# A nanobody against a YgiT-type zinc finger protein

The starting design is a nanobody that lays its CDR3 loop along the strands of a YgiT-type zinc finger protein from Bacillales. All structures and binding effects here come from computation rather than measurement.

Target sequence: MLLAERQKKQRVETPCRCGSNASLQIGTVEHLVGKSQILIHNIPHYYCSFCGRKSYDINMKVTPFLKIAYKRGLKEFDWNQKDSLL

Starting nanobody, numbered sequentially: QVQLQESGGGLVQPGGSLRLSCAASGDITDNFNMGWYRQAPGHQRELVAVKRVGLSPKYTESVKGRFTISRDNARKMVYLQMNSLKPEDTAVYYCNALSGLIREGEGEDPDYWGQGTQVTVSS

In silico complex, binder last:
Amino acid sequence: MLLAERQKKQRVETPCRCGSNASLQIGTVEHLVGKSQILIHNIPHYYCSFCGRKSYDINMKVTPFLKIAYKRGLKEFDWNQKDSLL
Amino acid sequence: QVQLQESGGGLVQPGGSLRLSCAASGDITDNFNMGWYRQAPGHQRELVAVKRVGLSPKYTESVKGRFTISRDNARKMVYLQMNSLKPEDTAVYYCNALSGLIREGEGEDPDYWGQGTQVTVSS
């Protein structure tokens, strides 16, 4: 059995800098790109219900899509349809 | 580009009260989540209270019922009313701000900090 073929398990929680835990959820996250605000809908992210901090898994490659959306003047896009921006 | 300045710390006897103030300036908006942290000698910094936009305040368990966070958006001020103070509340208290946004190229919502104000509770 090849270890590379095991399905990567997504963490349901991660430690938050505030001392609590952040939980995995799917929803809209606001981003700042230059002076523009861009919303990504339906994106997996961690949210700490205690302090409000948001974060992405370290392996989540969000920045390339934000740059494309910015160049096209988009103010929002759906994460489930992100490949249509390529 | 957000600056936070705390004030109102001092020495107080157990059972006493203090009100901390945090003046915010720079590129801060009403959409920031504002909070108070504290750090005692030999301990890690811990969250005390937070006021998230559009939600009721949250408090760490040890201060519930004794501390109240409030904010004045017009004056860009955040307050922490601390009642029934105990020796274990002794710490440097820091104001904190989260924008609610993730900046391009970053993996999390970064925060801004004040310089801290000392609170000492002793008999």

The binder's CDR3 pairs backbone to backbone with target Glu30, Leu32, Lys54 and Tyr56, while its acidic side chains meet target Arg17, Arg53 and Lys67. CDR2 and the framework cover target Cys18, Phe50 and Cys51. Each variant is compared with the template, the best design so far.

## CDR3 and the neighboring CDR2 patch

The first variant has leucine in place of Gly107, methionine in place of Glu108 and serine in place of Asp111. The target is predicted to be engaged far less well than by the template, and no reliable pose emerges. The original acids pair with target Arg17 and Arg53, so lost charge complementarity is plausible, though the mutations cannot be separated.

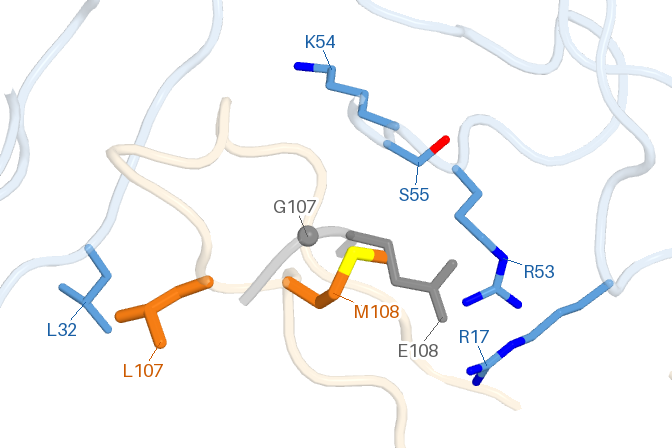
Methionine 108 and leucine 107, laid onto the template's pose near target Arg17 and Ser55, with old side chains gray, new ones orange and target residues blue. In every panel, a dashed line is a polar contact in that particular model; the text goes by what most predictions agree on, which may be fewer bonds.

Arginine in place of Tyr59, valine in place of Glu108 and asparagine in place of Asp111 are together predicted to reduce affinity greatly. The complex again cannot be modelled confidently. Tyr59 only grazes target Phe50, which directs suspicion toward losing the same acids.

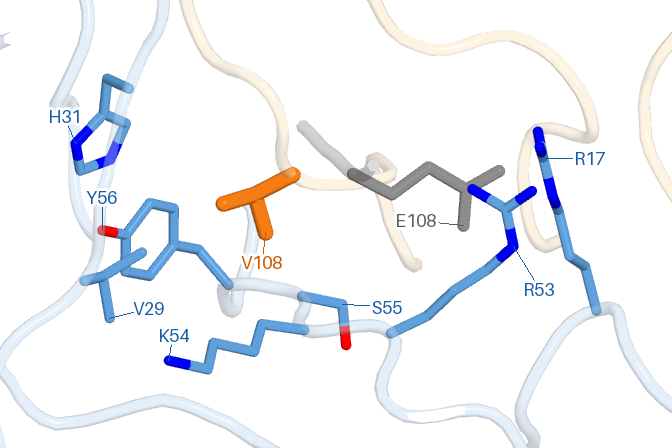
Valine in place of Glu108, with target Arg17, Arg53 and Ser55.

For the variant with asparagine in place of Lys58, glutamine in place of Ile102 and lysine in place of Pro110, predicted binding is impaired. Asn58 hydrogen-bonds to the backbone of target Phe50 instead of Ser49, and Lys110 finds no steady partner. Gln102 keeps isoleucine's backbone pairing but puts a polar amide against target Val29, His31 and Tyr56, which may contribute to the loss.

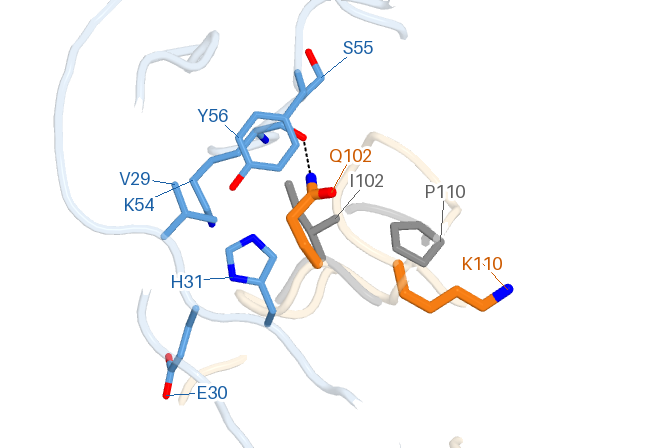
Glutamine 102 and lysine 110, with target Val29, His31 and Tyr56.

Alanine in place of Val50, proline in place of Glu104 and lysine in place of Gly107 appear to improve modelled binding. Ala50 eases off target Cys51. Pro104 keeps contact with target Val33 but gives up the backbone bond to Leu32 and the salt bridge to Lys67. Lys107 retains its pairing with target Tyr56, lies against Ile58 and hydrogen-bonds to the backbones of Ile58 and Met60. That added reach may outweigh the losses, but credit belongs to the set, which enters the template whole.

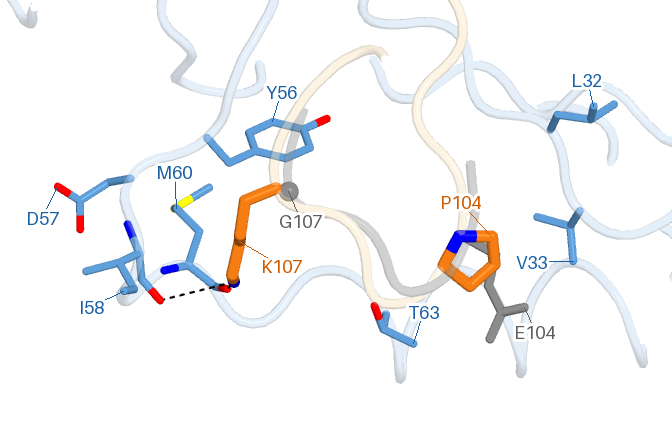
Proline 104 and lysine 107, with target Val33, Ile58 and Met60.

Carrying tyrosine in place of Asn33 and tryptophan in place of both Arg52 and Leu98, the binder is expected to attach far less firmly. Tyr33 and Trp98 rest on target Cys51, but Trp52 scarcely reaches it and lacks arginine's hydrogen bond to the target Ser49 backbone. Binder Asp109 also loses its bonds to target Arg53 and Lys54, suggesting that the bulky rings crowd the loop out of position.

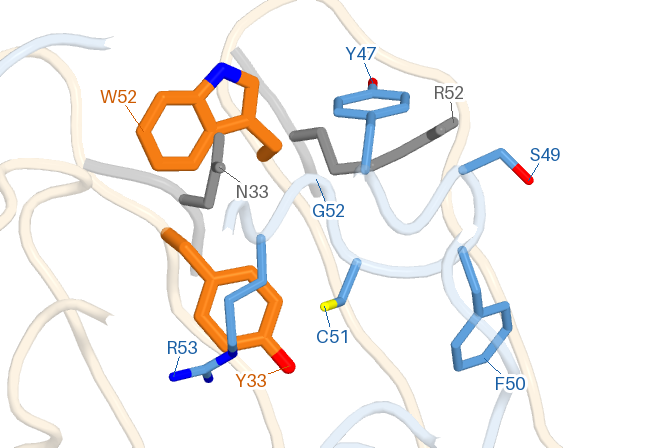
Tryptophan 52 and tyrosine 33, with target Ser49, Phe50 and Cys51.

## The target's arginines and adjoining strands

With tyrosine in place of Asp111, the target is engaged less well in the model. The template's aspartate now bridges both target Arg17 and Arg53. Tyrosine lies against both without balancing their charge, and a new salt bridge from binder Glu108 to target Arg53 apparently does not make up the difference.

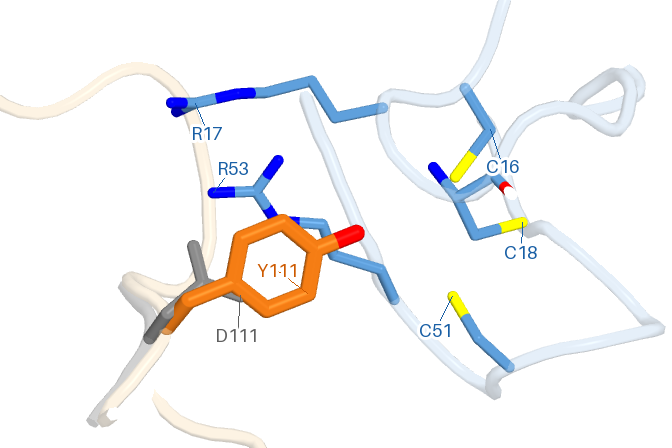
Tyrosine in place of Asp111, with target Arg17 and Arg53.

Lysine in place of Ile102 is predicted to reduce affinity sharply, leaving no dependable pose. Isoleucine nestles against target Val29, His31 and Tyr56, a largely nonpolar site where a charged amine would probably be costly to bury.

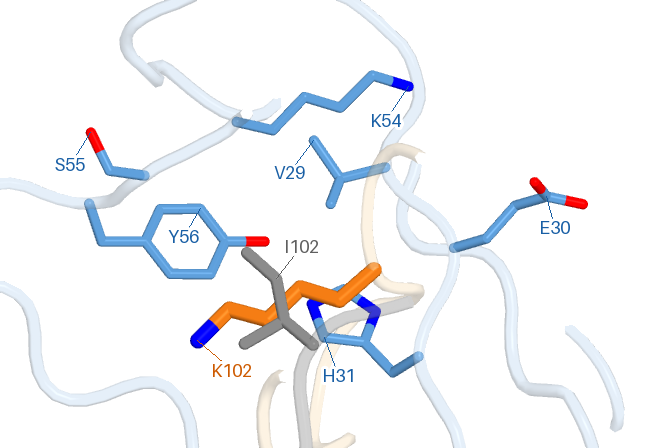
Lysine in place of Ile102, laid onto the template's pose by target Val29, His31 and Tyr56.

For the variant with histidine in place of Asp111, computed binding is severely impaired, and its placement is uncertain. Histidine cannot supply the negative charge that aspartate offers target Arg17 and Arg53, a likely reason for the loss.

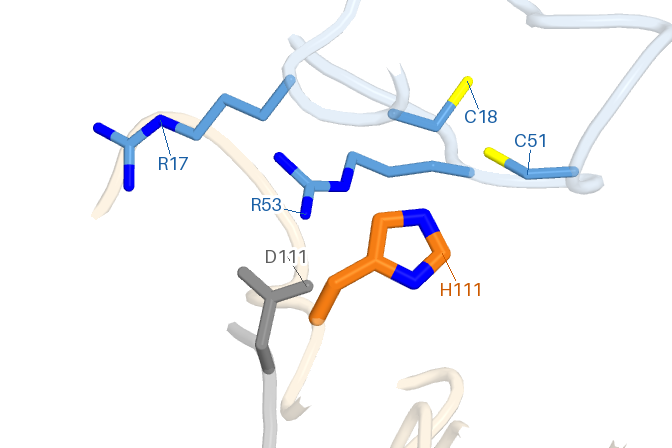
Histidine in place of Asp111, with target Arg17 and Arg53.

Asparagine in place of Asp109 appears to improve predicted binding. The residue keeps its backbone bonds to target Arg53 and Lys54 and adds a hydrogen bond to the Lys54 backbone. An amide can donate to a backbone carbonyl, as a carboxylate cannot, which may explain the gain. Binder Arg52 also bonds to target Tyr47, and Asn109 joins the template.

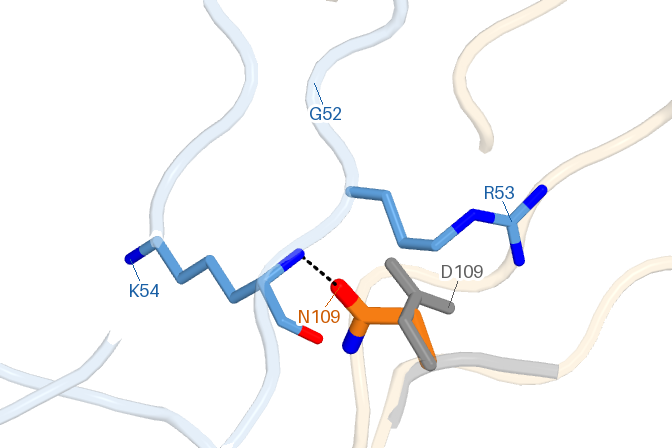
Asparagine in place of Asp109, with target Arg53 and Lys54.

Carrying phenylalanine in place of Leu101, the binder is expected to attach about as firmly. The ring covers target Glu30, His31 and Leu32 as leucine does, but misses Gln37. Either hydrophobic shape seems acceptable, and leucine stays.

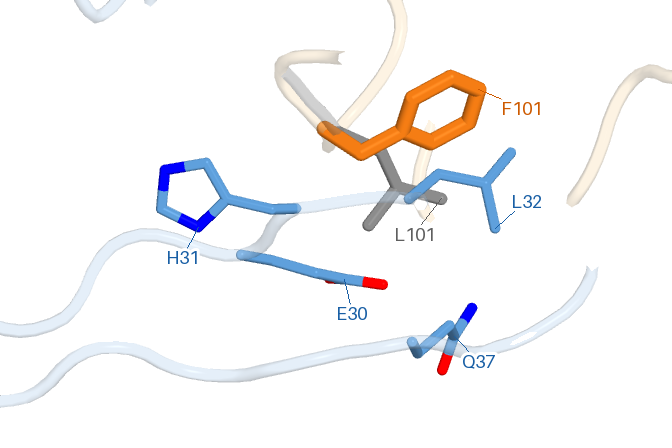
Phenylalanine in place of Leu101, with target Glu30, His31, Leu32 and Gln37.

With leucine in place of Glu108, the target is predicted to be engaged far less well. Leucine still touches target Ser55 but loses the salt bridge to Arg17 and the contact with Arg53. This single mutation supports the inference that charge matters here, as the methionine and valine variants suggest.

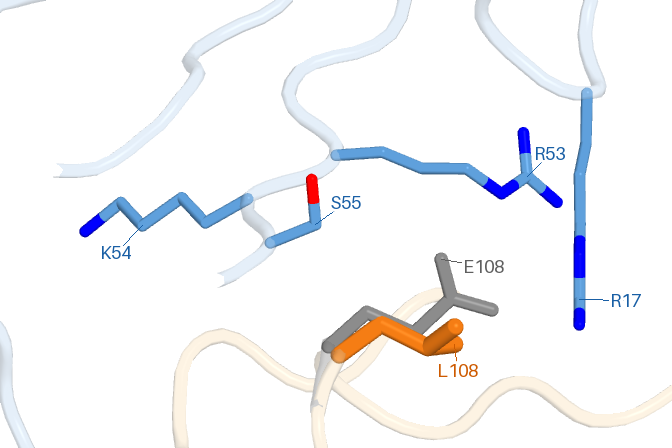
Leucine in place of Glu108, with target Arg17, Arg53 and Ser55.

Proline in place of Leu98 is predicted to reduce affinity greatly. Leucine fits against target Cys51, Gly52 and Arg53, whereas proline makes only glancing contact. Binder Arg52 loses packing and Asp111 loses its bridge to target Arg17, so proline may also distort the base of CDR3.

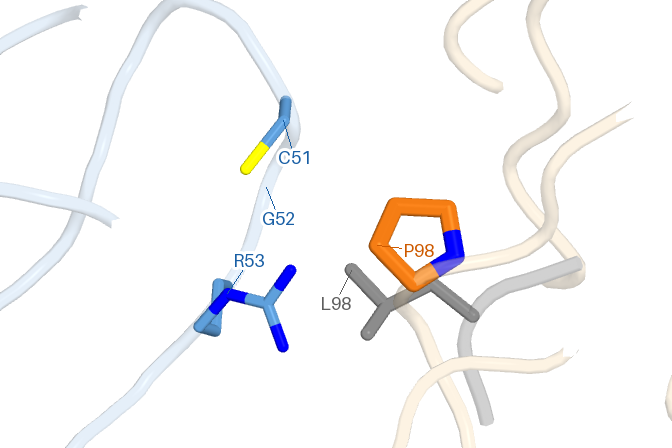
Proline in place of Leu98, with target Cys51, Gly52 and Arg53.

For the variant with glutamine in place of Asp111, modelled binding is heavily impaired. A hydrogen bond to target Arg53 replaces the salt bridges to Arg17 and Arg53. Polarity without charge seems insufficient.

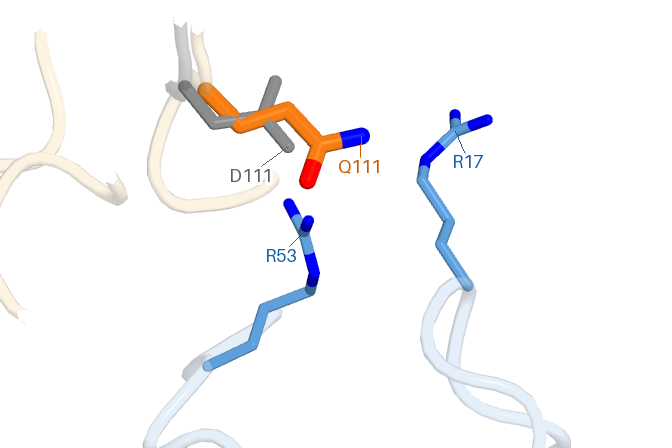
Glutamine in place of Asp111, with target Arg17 and Arg53.

## Along the length of CDR3

Arginine in place of Leu101, lysine in place of Arg103 and isoleucine in place of Asn109 appear to impair computed binding severely. Arg101 keeps leucine's neighbors, and Lys103 settles against target Leu32. Ile109 retains backbone pairing with target Lys54 but loses the additional bond there and the one to Arg53. Those losses may matter, although no mutation is isolated.

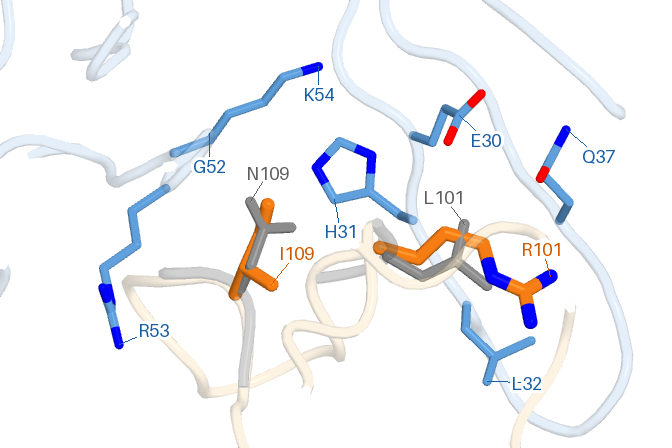
Arginine 101 and isoleucine 109, with target Glu30, Leu32, Arg53 and Lys54.

Carrying isoleucine in place of Asp111, the binder is expected to attach much less firmly. Isoleucine merely rests against target Arg53, and binder Leu47 loses contact with target Cys18 and Cys51. Binder Glu108 gains a bridge to target Arg53, again apparently no substitute for an acid at 111.

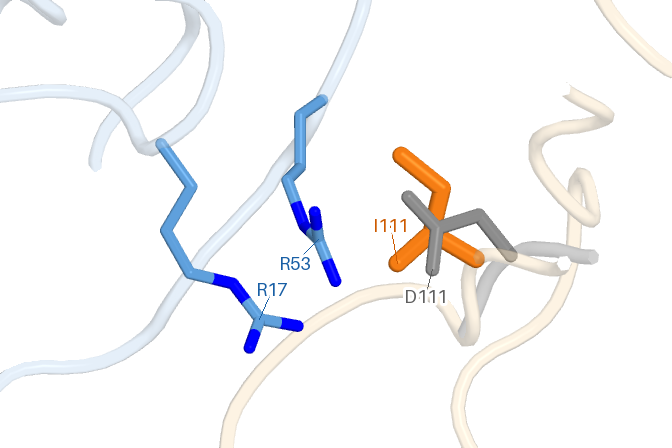
Isoleucine in place of Asp111, with target Arg17 and Arg53.

With asparagine in place of Gly100, the target is engaged better in the model. Glycine hardly reaches target Glu30, while asparagine hydrogen-bonds to it. The gain plausibly comes from adding a polar contact without disturbing others, and the template takes on Asn100.

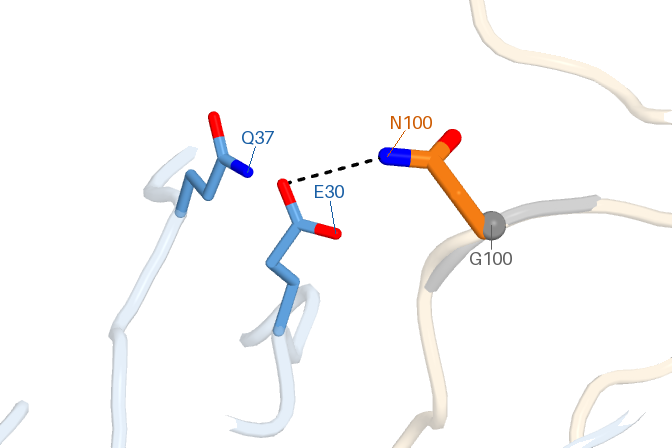
Asparagine in place of Gly100, with target Glu30 and Gln37.

Asparagine in place of Pro104 is predicted to leave affinity about the same. It keeps contact with target Val33, restores the backbone bond to Leu32 and reaches Leu66. The contacts do not explain why this brings no gain, and proline stays.

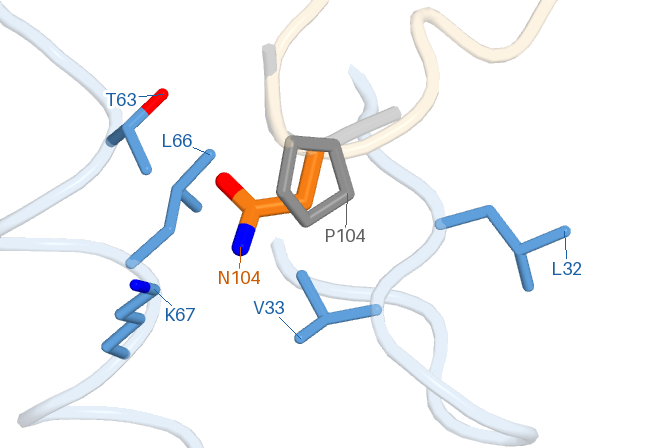
Asparagine in place of Pro104, with target Leu32, Val33 and Leu66.

## The assembled interface

The best design carries Ala50, Asn100, Pro104, Lys107 and Asn109. It is predicted to bind far better than the starting nanobody, with a confidently modelled interface.

Final sequence: QVQLQESGGGLVQPGGSLRLSCAASGDITDNFNMGWYRQAPGHQRELVAAKRVGLSPKYTESVKGRFTISRDNARKMVYLQMNSLKPEDTAVYYCNALSNLIRPGEKENPDYWGQGTQVTVSS

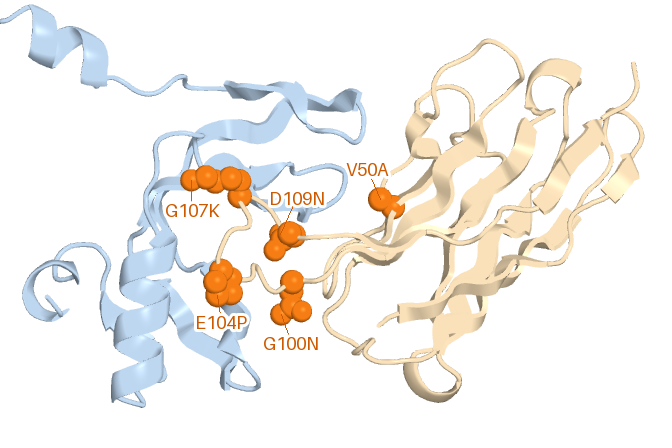
The final complex, with the target pale blue, the binder pale orange and side chains that differ from the start as orange spheres.

The predictions favor a CDR3 that pairs with the target's backbone and presents acids to target Arg17 and Arg53. Binder Glu108 and Asp111 fill that role, and every variant replacing either fares worse. Hydrophobic side chains suit binder positions 98 and 102: leucine against target Cys51 to Arg53, and isoleucine against target Val29, His31 and Tyr56.

Asparagine is favored at binder 100, facing target Glu30, and at 109, facing the target Lys54 backbone. Lys107 and Arg52 supply further backbone contacts, though neither is tested alone. Position 101 accepts leucine or phenylalanine, and 104 accepts proline or asparagine. The models argue against neutralizing the acids at 108 and 111, placing lysine at 102 or proline at 98, and crowding several large aromatic rings around target Cys51.